Variants of a minibinder against a phosphoglycerate mutase-like protein

The target is a phosphoglycerate mutase-like protein from Pentapetalae: MELPDGNGWRNCQYVVVMRHGDRLDNVDPDWPASAERPSDPPLHPDGMDRAFAVGRRIREDLGSPIQRVFVSPFLRCLQTASEAVRGLCTVAYSAGDSGRVSTDAAAVDLSKIKVSVEMGLSEMLNTRAIRPNVAPKDGDFKFNVSQCESQLPAGTIDHNAEKIYKKLPDWEEPVLAARARYVDVAKALADKYPSENLLLVTHGEGVGSVFSAAMKGASVYEVDYCGFTILRRDFGFGQEQPFTPGELTNHSDSGIKFLATRA

The starting binder has 80 residues: GKEIIIFMPVLSDNPDDDPTEYEDVNLTKLSEDELDEVFQMIEDIQDFPDADPDGKKNKDGLTEKQMVRKLAKKIKRLLS

Backbone model:
Amino acid sequence: MELPDGNGWRNCQYVVVMRHGDRLDNVDPDWPASAERPSDPPLHPDGMDRAFAVGRRIREDLGSPIQRVFVSPFLRCLQTASEAVRGLCTVAYSAGDSGRVSTDAAAVDLSKIKVSVEMGLSEMLNTRAIRPNVAPKDGDFKFNVSQCESQLPAGTIDHNAEKIYKKLPDWEEPVLAARARYVDVAKALADKYPSENLLLVTHGEGVGSVFSAAMKGASVYEVDYCGFTILRRDFGFGQEQPFTPGELTNHSDSGIKFLATRA
Amino acid sequence: GKEIIIFMPVLSDNPDDDPTEYEDVNLTKLSEDELDEVFQMIEDIQDFPDADPDGKKNKDGLTEKQMVRKLAKKIKRLLS
Repeated sequence: MELPDGNGWRNCQYVVVMRHGDRLDNVDPDWPASAERPSDPPLHPDGMDRAFAVGRRIREDLGSPIQRVFVSPFLRCLQTASEAVRGLCTVAYSAGDSGRVSTDAAAVDLSKIKVSVEMGLSEMLNTRAIRPNVAPKDGDFKFNVSQCESQLPAGTIDHNAEKIYKKLPDWEEPVLAARARYVDVAKALADKYPSENLLLVTHGEGVGSVFSAAMKGASVYEVDYCGFTILRRDFGFGQEQPFTPGELTNHSDSGIKFLATRA
Repeated sequence: GKEIIIFMPVLSDNPDDDPTEYEDVNLTKLSEDELDEVFQMIEDIQDFPDADPDGKKNKDGLTEKQMVRKLAKKIKRLLS
């Protein structure tokens, strides 16, 4: 039954899974040598701008609001989520069609979005994703939740959000375990918040794993900075059941390059 | 039997260009050894390291695009 209030009754859920933006250490190769946390590079300014722009694009592409964001504890993901949320929530900005709008010049309305750190959206915790020379020697990344939350837009933190992963996986996580982790987290979050559209901010392997789970046989070989997949699932109301969620399927994507086998 | 088909990018002469088209390529006529070789190359692409700060090259100095191009050339040669 559709509600007549102009918002309509929603029969679907969107789940967006997005890679972080451009990394500082890819532009400044000397950065890790002087960094306190060399395994945790921040965004380059271009990555900040890209995240803001992609947040606005996702808002436009969905035609429905994102209500809830989950983000990896890695700094580049936290910064990406913060800028993407500002893009999603921009209500007005100054003139200059060709220019990027700084957050100082843009009006944003954060009142209807909630943001939470999710440890299960972390990078693959192995040497395929984190070079041995910058990885913590004891395998302990020592993320501080309060410090992570300080990177996110003020007033948006949902302290009551359930965590899928309460802590990081152990260092030297198998690649297949990491890939399964991303798919499991995306499905679990979608199941816990079925009436909300979600944005998950994570790493290239996370976007690729979720994309491949929805597009069987796909082998992802590149995910651009702020590249994303939009998953969709439909809900049905049966005669014996008031609510039946469908499978998450690929709705659209940007910045994902892949091969697929059919067999 | 089953058909074996790979959906893959159509590559330009410039190895650094992004693909603009995709095509289905039928591999059913390849021998078991040839198929094993092709699928190993696909597995190698899936294992591309994301953390390389020197601009997305594997341990052999190849980008993802170059690895995909190497695969496409191999398939073309095997089917010719």

The binder's first strand pairs with the target's backbone at Ala260 and Arg262. Its helices rest against target Ser219 and Tyr221, and the loop between them reaches toward target Arg128 and Arg131. All structures and binding effects here, however plausible, are computed rather than measured. Each trial alters the parent, meaning the best design so far.

1. The swap p.Tyr22Trp enlarges a second-strand residue that lies against target Phe258 and hydrogen-bonds to its backbone. Predicted binding is reduced. The variant cannot be placed reliably on the target, so we can only suspect that the indole fails to reproduce tyrosine's fit.

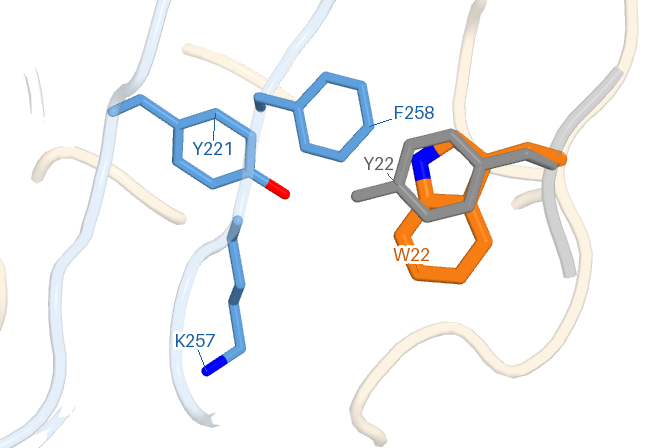
The p.Tyr22Trp variant is laid onto the parent's pose, with the old side chain gray, the new one orange, and target Tyr221, Lys257 and Phe258 blue. Only one of the repeated predictions is pictured each time, with dashes for its possible hydrogen bonds; the text goes by what most predictions agree on, which may be fewer bonds.

2. In the binder's loop, p.Asp50Leu replaces an aspartate that only grazes target Arg19 and Gly204. The modelled interface improves greatly, and this becomes the parent. Leu50 nestles against target Gly204, Val220 and Tyr221, with a backbone hydrogen bond to Glu205, while binder Asp52 gains contacts with target His20, Arg23 and Arg76. Leucine probably suits this largely nonpolar patch better than a carboxylate and helps seat the loop.

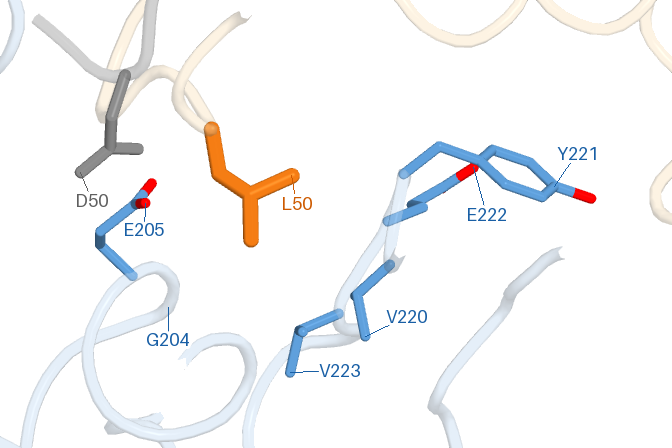
The p.Asp50Leu swap is shown near target Gly204, Val220 and Tyr221, with the old binder laid onto the new pose.

3. With p.Pro9Arg/p.Phe39Ser/p.Phe48Trp, the old residues make only faint target contacts: proline with Tyr221 and Phe258, the first phenylalanine with Thr261, and the second with Arg128 and Arg179. The variant comes out far behind in the prediction. Arg9 meets target Phe258 and forms a salt bridge with Asp253, but Ser39 and Trp48 add nothing, and binder Asp18 loses target Lys257. The binder's fold may also suffer, though no single swap can be blamed.

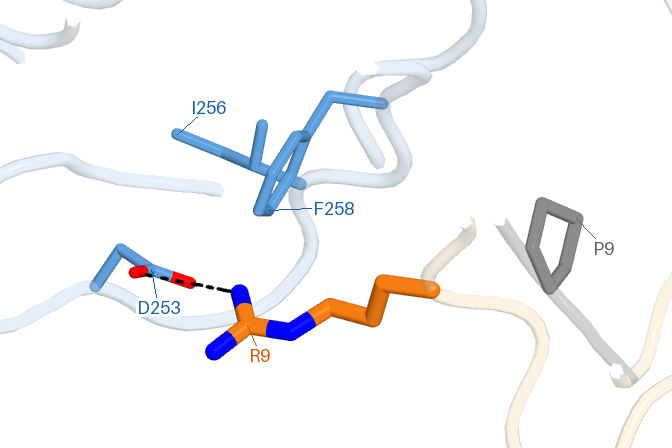
The p.Pro9Arg swap appears beside target Asp253, Ile256 and Phe258, with the old binder laid onto the new pose.

4. In the first helix, p.Gln46Gly strips the side chain from a residue that touches target Ser219 and bonds through its backbone to target Arg179. Predicted binding is unchanged, so the parent stays. The backbone bond survives, suggesting that the lost Ser219 contact matters little.

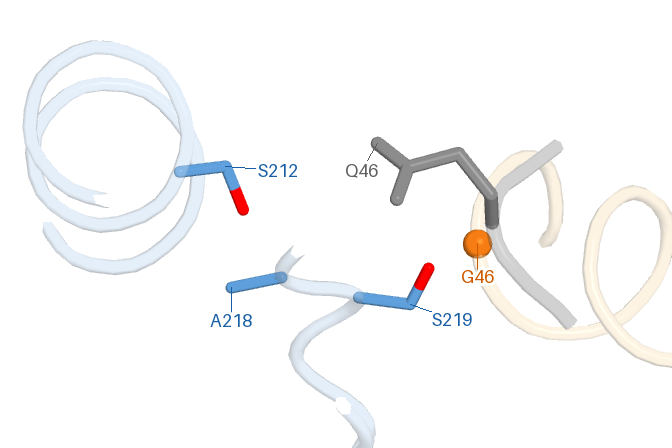
The p.Gln46Gly swap is drawn with target Ser212, Ala218 and Ser219.

5. The swap p.Pro53Asp replaces a loop proline resting on target Arg23. The prediction is about level with the parent's. Asp53 only brushes target Arg23 and Asn26, and is perhaps too short to form a useful charge pair.

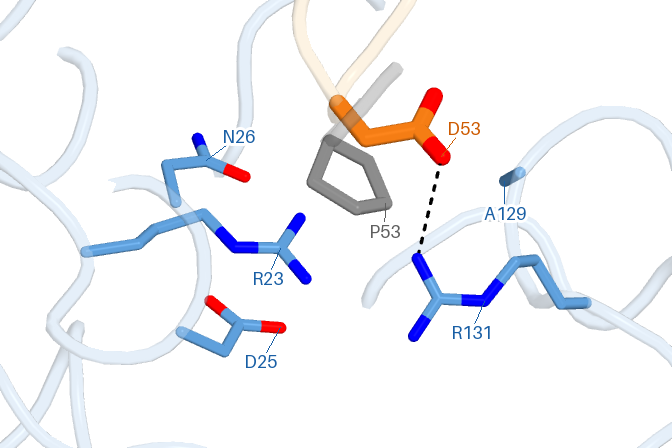
The p.Pro53Asp swap is seen near target Arg23, Asn26 and Arg131.

6. Next comes p.Phe48Asp/p.Pro49His/p.Val68Leu. Phe48 skims target Arg128 and Arg179, Pro49 sits against target Arg128 and Val175, and Val68 meets target Tyr221 and Leu259. This variant is predicted to bind far worse. It has no dependable placement, so contacts cannot explain the result; a distorted loop and a crowded second helix are both possible.

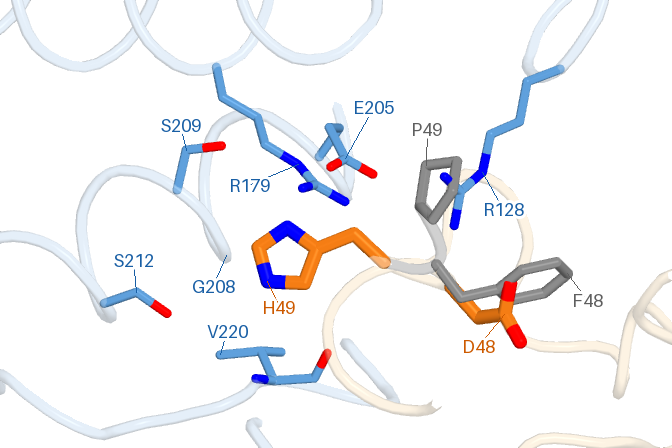
The p.Phe48Asp/p.Pro49His swaps are shown with target Arg128, Arg179 and Glu205.

7. In the second helix, p.Lys65Arg replaces a lysine that scarcely reaches target Tyr221 and Glu222. The swap is expected to help and is carried forward. Arg65 lies against Glu222 and forms a salt bridge with it. The longer reach and broad guanidinium apparently outweigh the nearby positive charge of target Lys257.

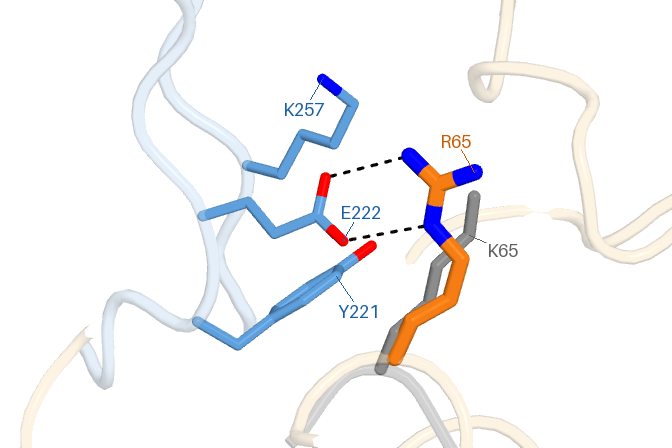
The p.Lys65Arg swap appears with target Tyr221, Glu222 and Lys257.

8. The swap p.Pro53Glu returns to the loop proline, which now touches target Arg23 and Arg131. Predicted binding is essentially unchanged, and proline stays. Glu53 forms a salt bridge with Arg131, but this may only offset the loss of proline's rigidity and its Arg23 contact.

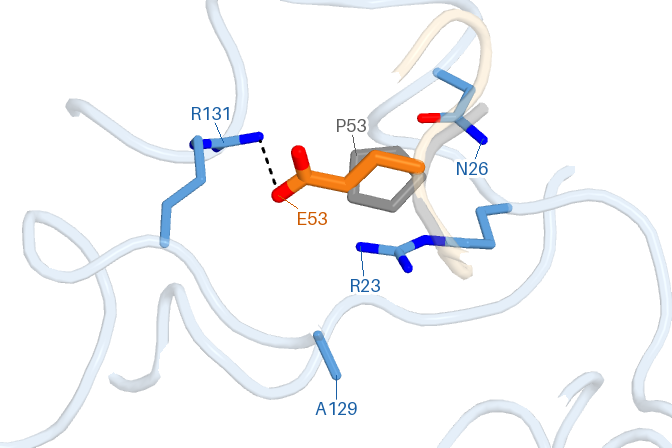
The p.Pro53Glu swap is drawn near target Arg23, Ala129 and Arg131.

9. In p.Pro53Glu/p.Asp54Lys/p.Lys56Leu, that proline goes along with Asp54, which pairs with target Arg19, and Lys56, which touches target Arg128 and bonds to the Thr127 backbone. The modelled interface neither improves nor deteriorates. Glu53 again engages target Arg131, while Lys54 and Leu56 make only glancing contacts, so gains and losses may cancel.

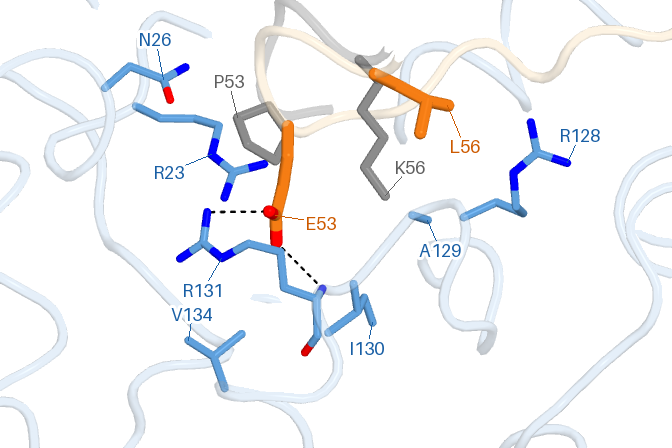
The p.Pro53Glu/p.Lys56Leu swaps are seen beside target Arg128, Ile130 and Arg131.

10. The swap p.Leu71Tyr alters a second-helix residue at the fringe of target Leu259. It comes out behind in the prediction. Tyr71 finds no lasting partner, binder Ile42 and Val68 lose Leu259, and binder Asp52 loses its salt bridge to target Arg76. The larger ring may shift the helices.

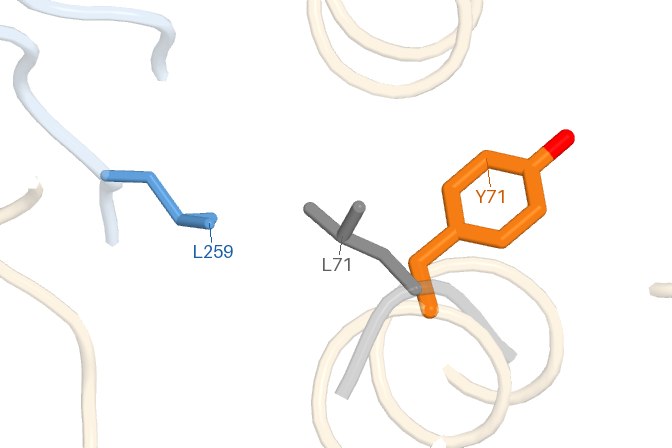
The p.Leu71Tyr swap is shown with target Leu259.

11. With p.Tyr22Leu, an aliphatic side chain replaces the ring that leans on and hydrogen-bonds to target Phe258. The modelled interface deteriorates. Leu22 still touches Phe258 but cannot make the bond; binder Phe7 loses Phe258, and binder Ile5 and Asp24 lose their bonds to target Arg262. Taken with the tryptophan result, this suggests that tyrosine's shape and hydroxyl help position the strands.

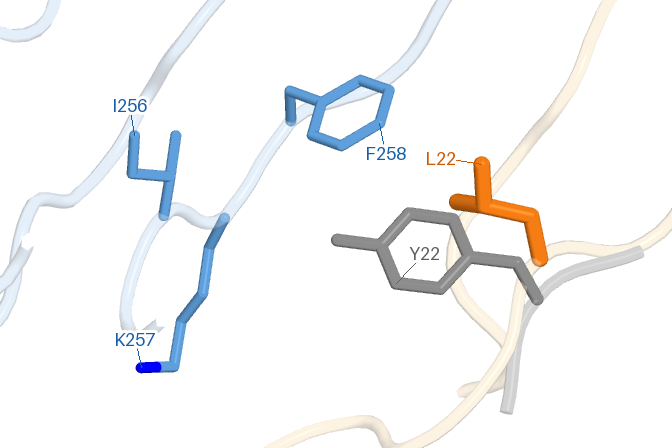
The p.Tyr22Leu swap appears beside target Ile256, Lys257 and Phe258.

12. The set p.Gln46Arg/p.Pro53Tyr/p.Lys56Leu changes the glutamine at target Arg179 and Ser219, the proline at Arg23 and Arg131, and the lysine at Thr127 and Arg128. Predicted binding holds about steady. Arg46 keeps glutamine's contacts, and Leu56 still touches target Arg128. Tyr53 lies along target Ala129 to Arg131 and takes over the bond to Thr127, plausibly an even trade.

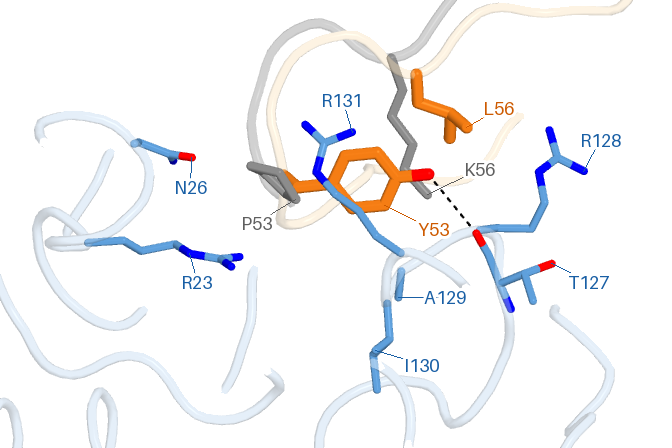
The p.Pro53Tyr/p.Lys56Leu swaps are drawn with target Thr127, Arg128 and Arg131.

13. In p.Pro53Glu/p.Asp54Lys/p.Glu64Lys, the same proline and the aspartate paired with target Arg19 change alongside a second-helix glutamate touching target Tyr221. The variant is predicted to bind better and becomes the parent. Glu53 forms a salt bridge with target Arg131, and Lys54 gives up the Arg19 pairing. Lys64 keeps the Tyr221 contact and hydrogen-bonds to the target's Val220 backbone, despite nearby Arg179. Comparison with trial 9 points to Lys64, the retention of Lys56, or both.

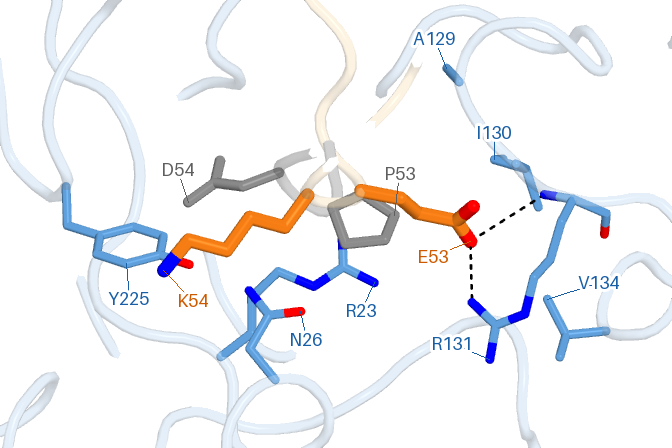
The p.Pro53Glu/p.Asp54Lys swaps are shown near target Asn26, Ile130 and Arg131.

14. The set p.Glu3Leu/p.Phe7Tyr/p.Leu50Phe changes a glutamate loosely near target Arg262 and Ala263, a phenylalanine against Phe258, Ala260 and Arg262, and the leucine at Gly204, Val220 and Tyr221. Together these swaps are expected to hurt. Leu3 and Tyr7 match the old contacts, while Phe50 trades target Glu222 for Val223 and binder Asp52 changes partners. The ring may be too bulky, but the contacts give no clear cause.

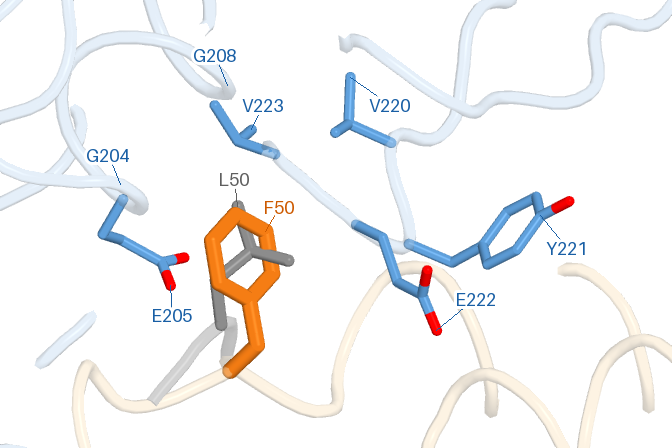
The p.Leu50Phe swap is seen among target Gly204, Val220, Tyr221 and Val223.

The best design comes from trial 13, carries p.Asp50Leu/p.Pro53Glu/p.Asp54Lys/p.Glu64Lys/p.Lys65Arg, and is predicted to bind far better than the start: GKEIIIFMPVLSDNPDDDPTEYEDVNLTKLSEDELDEVFQMIEDIQDFPLADEKGKKNKDGLTKRQMVRKLAKKIKRLLS

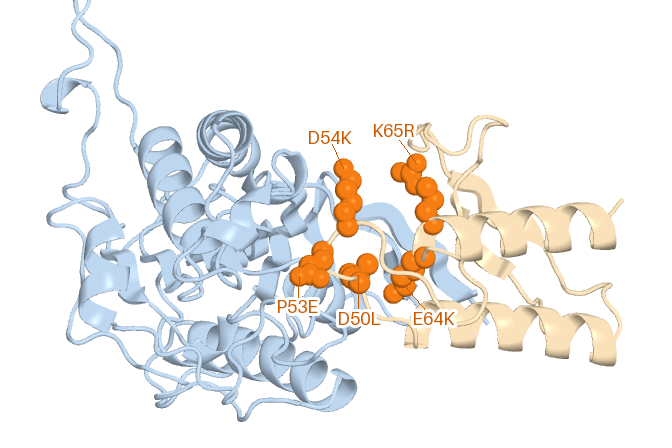
The final complex is shown with the target pale blue, the binder pale orange, and side chains that differ from the start as orange spheres.

Above all, the predictions favor leucine over aspartate at binder position 50, against target Gly204, Val220 and Tyr221, with binder Asp52 meeting target Arg19, Arg23 and Arg76. They favor keeping the strand pairing through binder Ile5 and Phe7, tyrosine at 22 for target Phe258, and arginine at 65 for target Glu222. Binder Glu53, Lys54 and Lys64 are favored as a group, with Lys56 retained, while positions 46 and 53 tolerate varied side chains.

They disfavor tryptophan or leucine at 22 and tyrosine at 71. The binder's Pro9, Phe39, Phe48, Pro49 and Val68 are also best kept, and an aromatic ring at 50 treated with caution, although that evidence comes only from combined swaps.